Fitting a nanobody to ribosomal protein uS11

How does a binder grip a surface that is part grease and part charge? This site on Liberibacter uS11, a protein of the small ribosomal subunit, mixes hydrophobic side chains with arginines and aspartates across a helix and neighbouring strands. Every structure and outcome here is a computed prediction, and none has been measured.

The target: MPKVEPVRIRNRERKNITSGIAYIESTFNNTRITITDVHGNTIAWSSPKVVGFSGSRKNSPFAAQVATEDCSKKAQAHGMSLLEVKVTGLGAGRDSAMRALRAIGFVIVSIRDITMIAHNGCRPRKRRRI

The starting nanobody: QVQLQESGGGLVQAGGSLRLSCAASGGISSFNSMAWFRQAPGKAREFAAGILLSFGFIDYEDSVKGRFTISRDNAKNTMYLQMNSLKPEDTAVYYCAAISKDSRWFSVLPEAYDYWGKGTQVTVSS

Co-folded model of the target and the binder:
Amino acid sequence: MPKVEPVRIRNRERKNITSGIAYIESTFNNTRITITDVHGNTIAWSSPKVVGFSGSRKNSPFAAQVATEDCSKKAQAHGMSLLEVKVTGLGAGRDSAMRALRAIGFVIVSIRDITMIAHNGCRPRKRRRI
Amino acid sequence: QVQLQESGGGLVQAGGSLRLSCAASGGISSFNSMAWFRQAPGKAREFAAGILLSFGFIDYEDSVKGRFTISRDNAKNTMYLQMNSLKPEDTAVYYCAAISKDSRWFSVLPEAYDYWGKGTQVTVSS
Repeated sequence: MPKVEPVRIRNRERKNITSGIAYIESTFNNTRITITDVHGNTIAWSSPKVVGFSGSRKNSPFAAQVATEDCSKKAQAHGMSLLEVKVTGLGAGRDSAMRALRAIGFVIVSIRDITMIAHNGCRPRKRRRI
Repeated sequence: QVQLQESGGGLVQAGGSLRLSCAASGGISSFNSMAWFRQAPGKAREFAAGILLSFGFIDYEDSVKGRFTISRDNAKNTMYLQMNSLKPEDTAVYYCAAISKDSRWFSVLPEAYDYWGKGTQVTVSS
């Protein structure tokens, strides 16, 4: 239905997502924030570009803070209050994003570093035989 | 080999202040985080304040926010808890705890902590 009005309102039942996982992905160029439910389904995401930063300003701690606040408000609209946080990358926005999650009111249960992304080094078994 | 030693507990009247210290005998460089937990009589051990050492991220339990201040002195390998405006409800044994570098960065859960001090009693009289 191409012209469907999303009058589909957010009713109270859609906010049964009390716990979630926040992913802070911080590179030299950008800091992206994604919040999922406990099963990995994306509830909200944001980035400096989404909130109006461009160019080198996207790399700043302040841009990361504003992006995190944007993402957090979207997740809070679903009733979310408890987060585990997973951080990756070496960008400067990591600290600002973590602080912003706490400041906006989430209870941060845990913070883990996932920067060491395992490479998918699958090798076909040698061929064996036959 | 790593030992945490708390000091500074005692008896104080409501409205008073205490400063707790936690000395880490093996140094704090082997930890991701340090925290203060407290256990009131008949209650579970609960997170009070914690610090992620590499970034300086600090968190406080809501009931102590604004009254307690966590800090550290890297040269002395010591974490502190300045407790102001103390209330009788703050009466508890206070424990210093640490998360090792091989583990998660930070947590409010006692189960995440690898090292624990013996605790120091804080008693706030009305």

Numbering runs sequentially along each chain, not by an antibody scheme. At the start, the binder's CDR2 loop rests on the target helix bearing R94, M98, R99 and R102, while CDR3 pairs backbone to backbone with target V109 and I111. Each mutant is compared with the parent sequence, the best design so far.

What do W105F and F106Y do together in CDR3? Result: the mutant is a far poorer predicted binder. In the parent, both residues hydrogen-bond to the backbone of target I111, and W105 also touches V87 and D113. The mutant has no reliable pose, so neither change can be singled out.

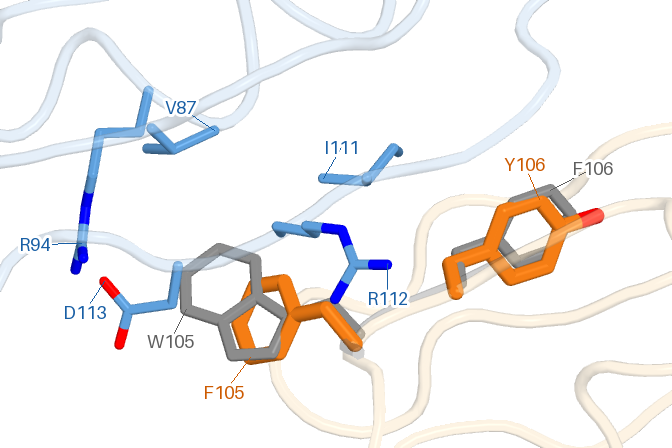
W105F and F106Y overlaid on the parent's pose near target V87, I111 and D113, with old side chains gray, new ones orange and target residues blue. The close-ups each come from a single predicted structure, whose polar contacts are dashed; the description keeps to bonds found in a majority of the models.

How does W105F fare alongside F55M and G56D in CDR2? Result: the modelled interaction gets stronger, and this becomes the parent sequence. The smaller F105 lies along target S110, I111 and R112, while binder R104 gains a backbone hydrogen bond with D113 and escapes the like charge of R112. Flexible M55 keeps target R94 and M98 and trades D95 for V87. D56 loses glycine's bond to target R99. The three changes share the credit.

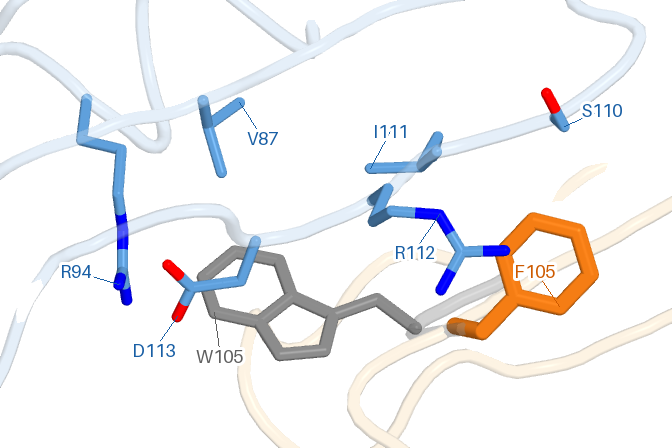
W105F beside target V87, S110, I111, R112 and D113.

What about M55Y with F106N? Result: the pair is predicted to be severely damaging. No dependable pose emerges. A rigid ring may fit poorly where methionine meets target V87 and M98, or asparagine may offer I111 too little hydrophobic surface.

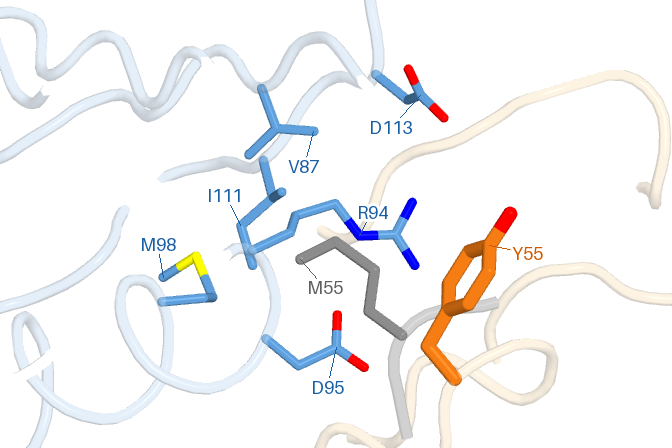
M55Y overlaid on the parent's pose near target V87, R94 and M98.

What happens with L109K in CDR3? Result: the modelled interaction gets much weaker. The binder's leucine sits against target V109, whereas the lysine mutant finds no convincing placement. A charge is probably a poor substitute at this greasy contact.

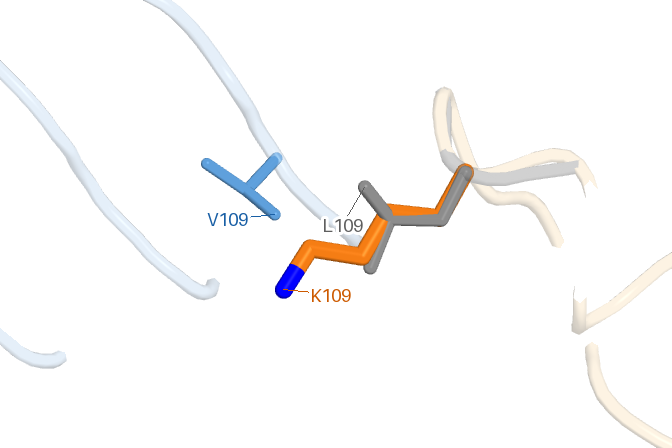
L109K overlaid on the parent's pose beside target V109.

How does S54D affect CDR2? Result: it gives a poorer predicted binder. Serine only grazes target R94, and aspartate makes no lasting contact despite the attractive charge. The pose moves, costing binder L52 its contact with I111, M55 its contact with V87, and R104 its backbone bond with D113.

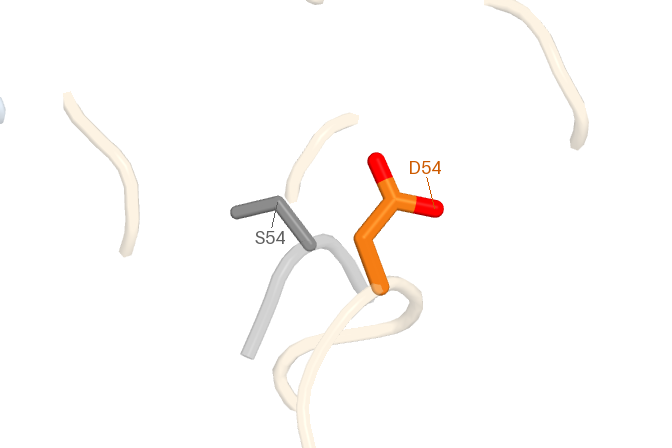
S54D, with no target residue near enough to draw.

And M55H on its own? Result: the change is predicted to be highly damaging. Methionine's contacts with target V87, R94 and M98 give way to an uncertain pose. Histidine is stiffer and more polar, which likely suits this partly hydrophobic patch badly.

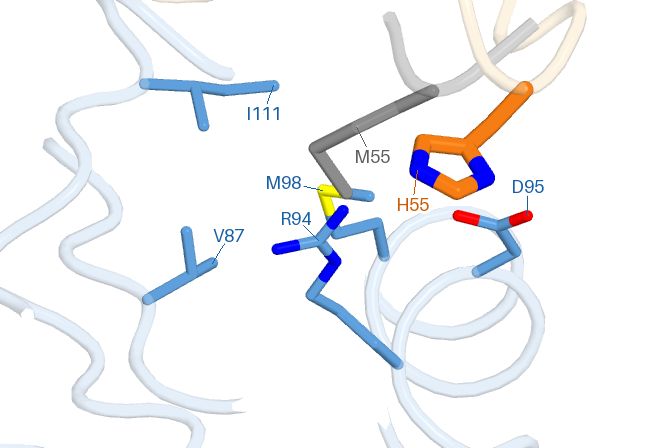
M55H among target V87, R94, D95, M98 and I111.

What does one extra carbon, V108I, do in CDR3? Result: it is predicted to be advantageous and joins the parent sequence. Isoleucine keeps valine's packing and backbone bond with target V109. Elsewhere, binder D56 gains a salt bridge and a backbone hydrogen bond to R99, so the benefit may come from how the whole binder settles.

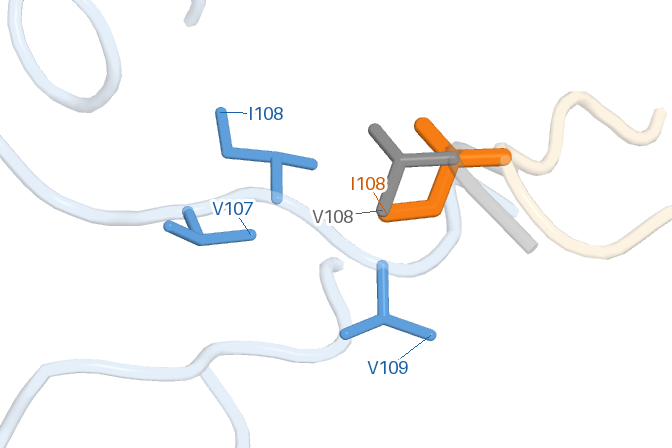
V108I beside target V107, I108 and V109.

What comes of S33A in CDR1 together with F106Y? Result: this is a better predicted binder, and both changes are kept. Position 33 has no steady hold on the target before or after, and tyrosine meets target I111 just as phenylalanine does, so the contacts don't explain the gain. F105 and Y106, the pair from the first mutant, now work together in a different background.

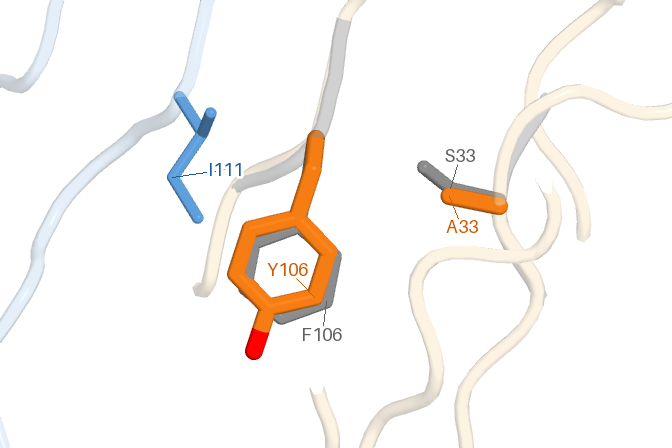
F106Y and S33A, with target I111.

How does Y106R compare? Result: the modelled interaction weakens sharply. Arginine retains the backbone bond and packing with target I111, but the pose shifts. Binder D56 loses its backbone bond to R99, along with the contacts it makes by now with D95. The aromatic ring may help seat both loops.

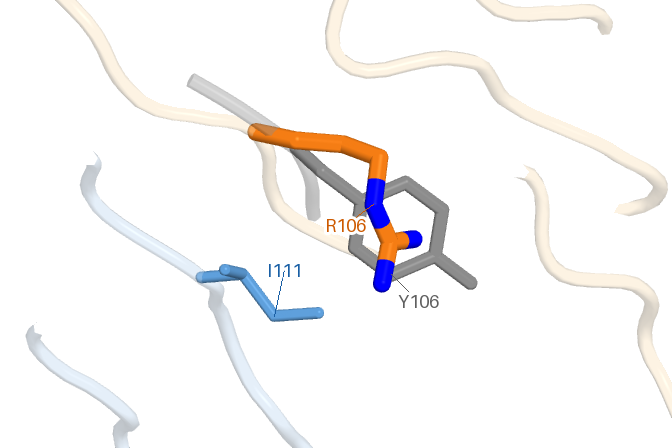
Y106R next to target I111.

What if CDR3 takes F105Y, Y106S and I108Y at once? Result: predicted binding falls steeply. Y105 touches only target R112, and little S106 keeps its backbone bond but no longer packs against I111. Bulky Y108 reaches target R102, I108 and I111, and CDR2 forms new hydrogen bonds while D56 loses those to D95 and R99. New contacts need not add up to a better fit.

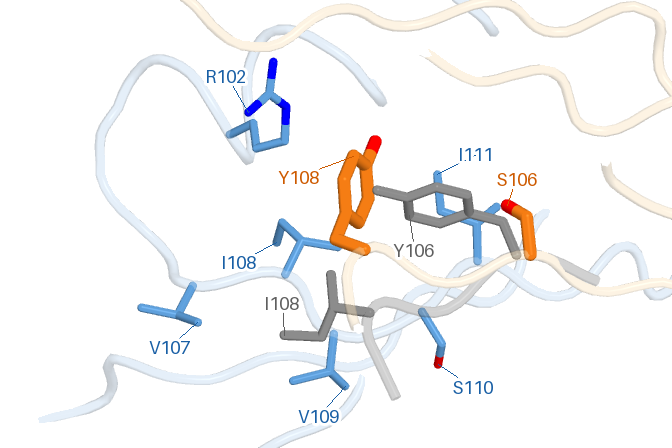
I108Y and Y106S near target R102, I108, V109 and I111.

What do D56E and S107G bring? Result: a much poorer predicted binder. Glutamate keeps the charge but only brushes target D95 and R99, without aspartate's salt bridge, suggesting that length matters. Glycine gives up serine's hydrogen bond to the backbone of target V109, and binder L109 also slips off that valine. Either change could be responsible.

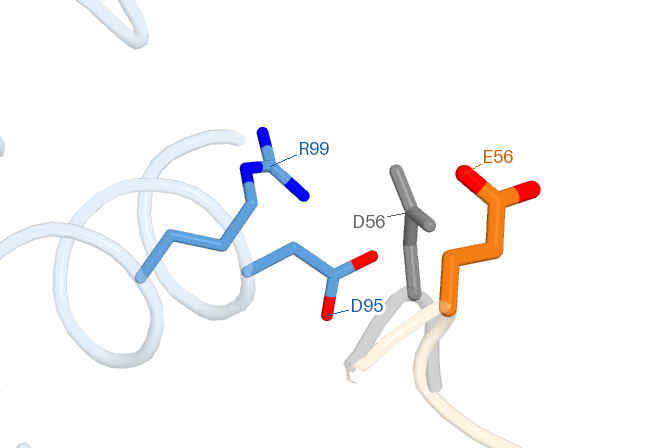
D56E beside target D95 and R99.

How about F57L, S103L and Y106E? Result: together they are predicted to do heavy damage. The model cannot place this mutant with confidence. Binder S103 hardly touches target R112, so the likelier costs are the two rings: F57, which spans target M98, R99, R102, I108 and I111, and Y106 against I111.

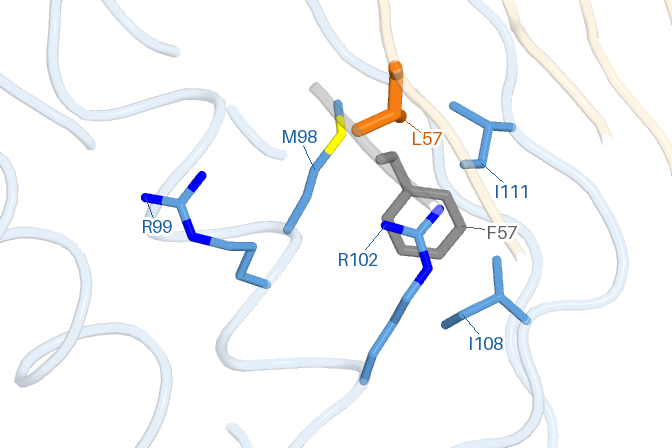
F57L among target M98, R99, R102, I108 and I111.

What follows from F57Y with Y106Q? Result: the modelled interaction is far weaker. Y57 keeps only target M98 and I111, perhaps because its hydroxyl is hard to accommodate. Q106 holds the backbone bond with I111 but not the packing, and binder D56 again loses its hydrogen bonds to the helix. The two effects cannot be separated.

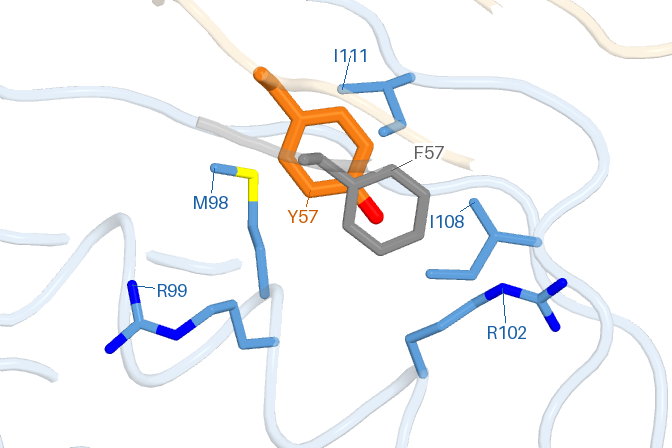
F57Y with target M98, R99, R102, I108 and I111.

What does L52Q do in CDR2? Result: it is predicted to be very damaging. Leucine leans on target I111, while polar glutamine finds no stable partner. The pose shifts, pulling binder M55 off V87 and D56 off D95, so this small hydrophobic contact seems to support its neighbours.

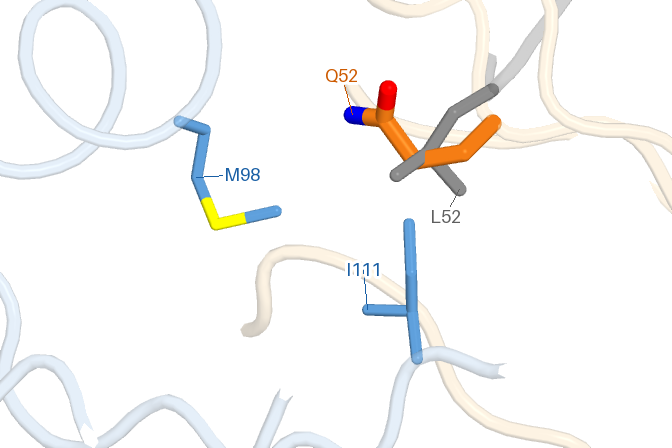
L52Q near target M98 and I111.

What about D59E, R104I and Y106K combined? Result: the mutant is a much poorer predicted binder. It has no trustworthy pose. The changes lengthen the acid paired with target R102, remove the arginine that bridges to D113, and put a charge against I111, and any of these might hurt.

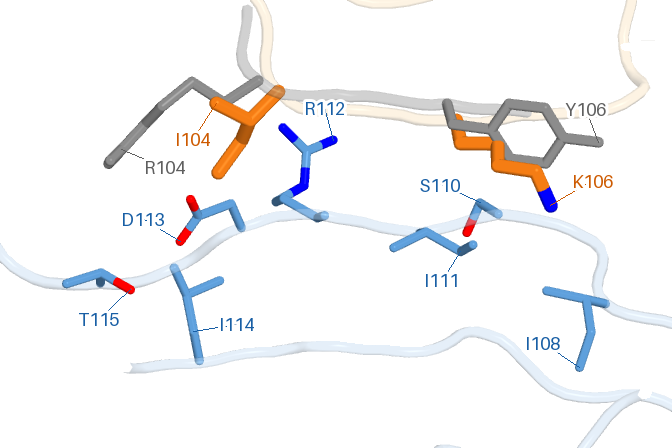
R104I and Y106K overlaid on the parent's pose near target I111, R112, D113 and T115.

The best design carries S33A, F55M, G56D, W105F, F106Y and V108I. It is a far better predicted binder than the start, with a confidently modelled interface.

Its sequence: QVQLQESGGGLVQAGGSLRLSCAASGGISSFNAMAWFRQAPGKAREFAAGILLSMDFIDYEDSVKGRFTISRDNAKNTMYLQMNSLKPEDTAVYYCAAISKDSRFYSILPEAYDYWGKGTQVTVSS

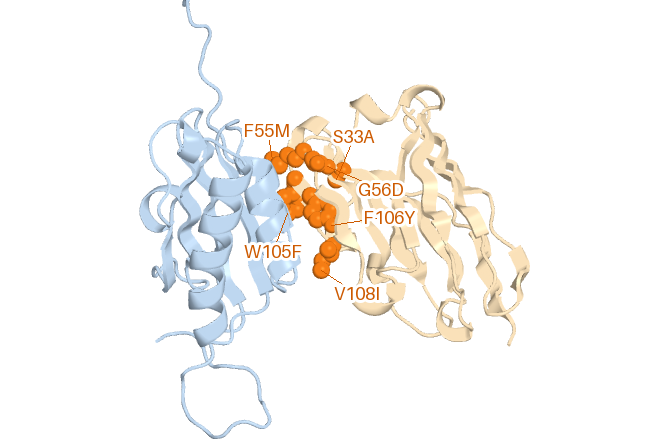
The final complex, with the target pale blue, the binder pale orange and side chains that differ from the start as orange spheres.

For this target, the predictions favor a hydrophobic centre ringed by matched charges. In CDR2, that means leucine at binder position 52 against target I111, methionine at 55 reaching V87 and M98, and phenylalanine at 57 between helix and strand. In CDR3, they favor aromatic rings at 105 and 106, serine at 107, and isoleucine and leucine at 108 and 109, with backbone bonds to target V109 and I111 intact. Around the edge, binder D56 pairs with target R99, D59 and D62 with R102, and binder R104 with D113. Several of these preferences rest on combined changes or contacts alone. The clearest things to avoid, each tested singly, are polar or charged replacements at binder positions 52, 55 and 109, arginine at 106, and aspartate at 54.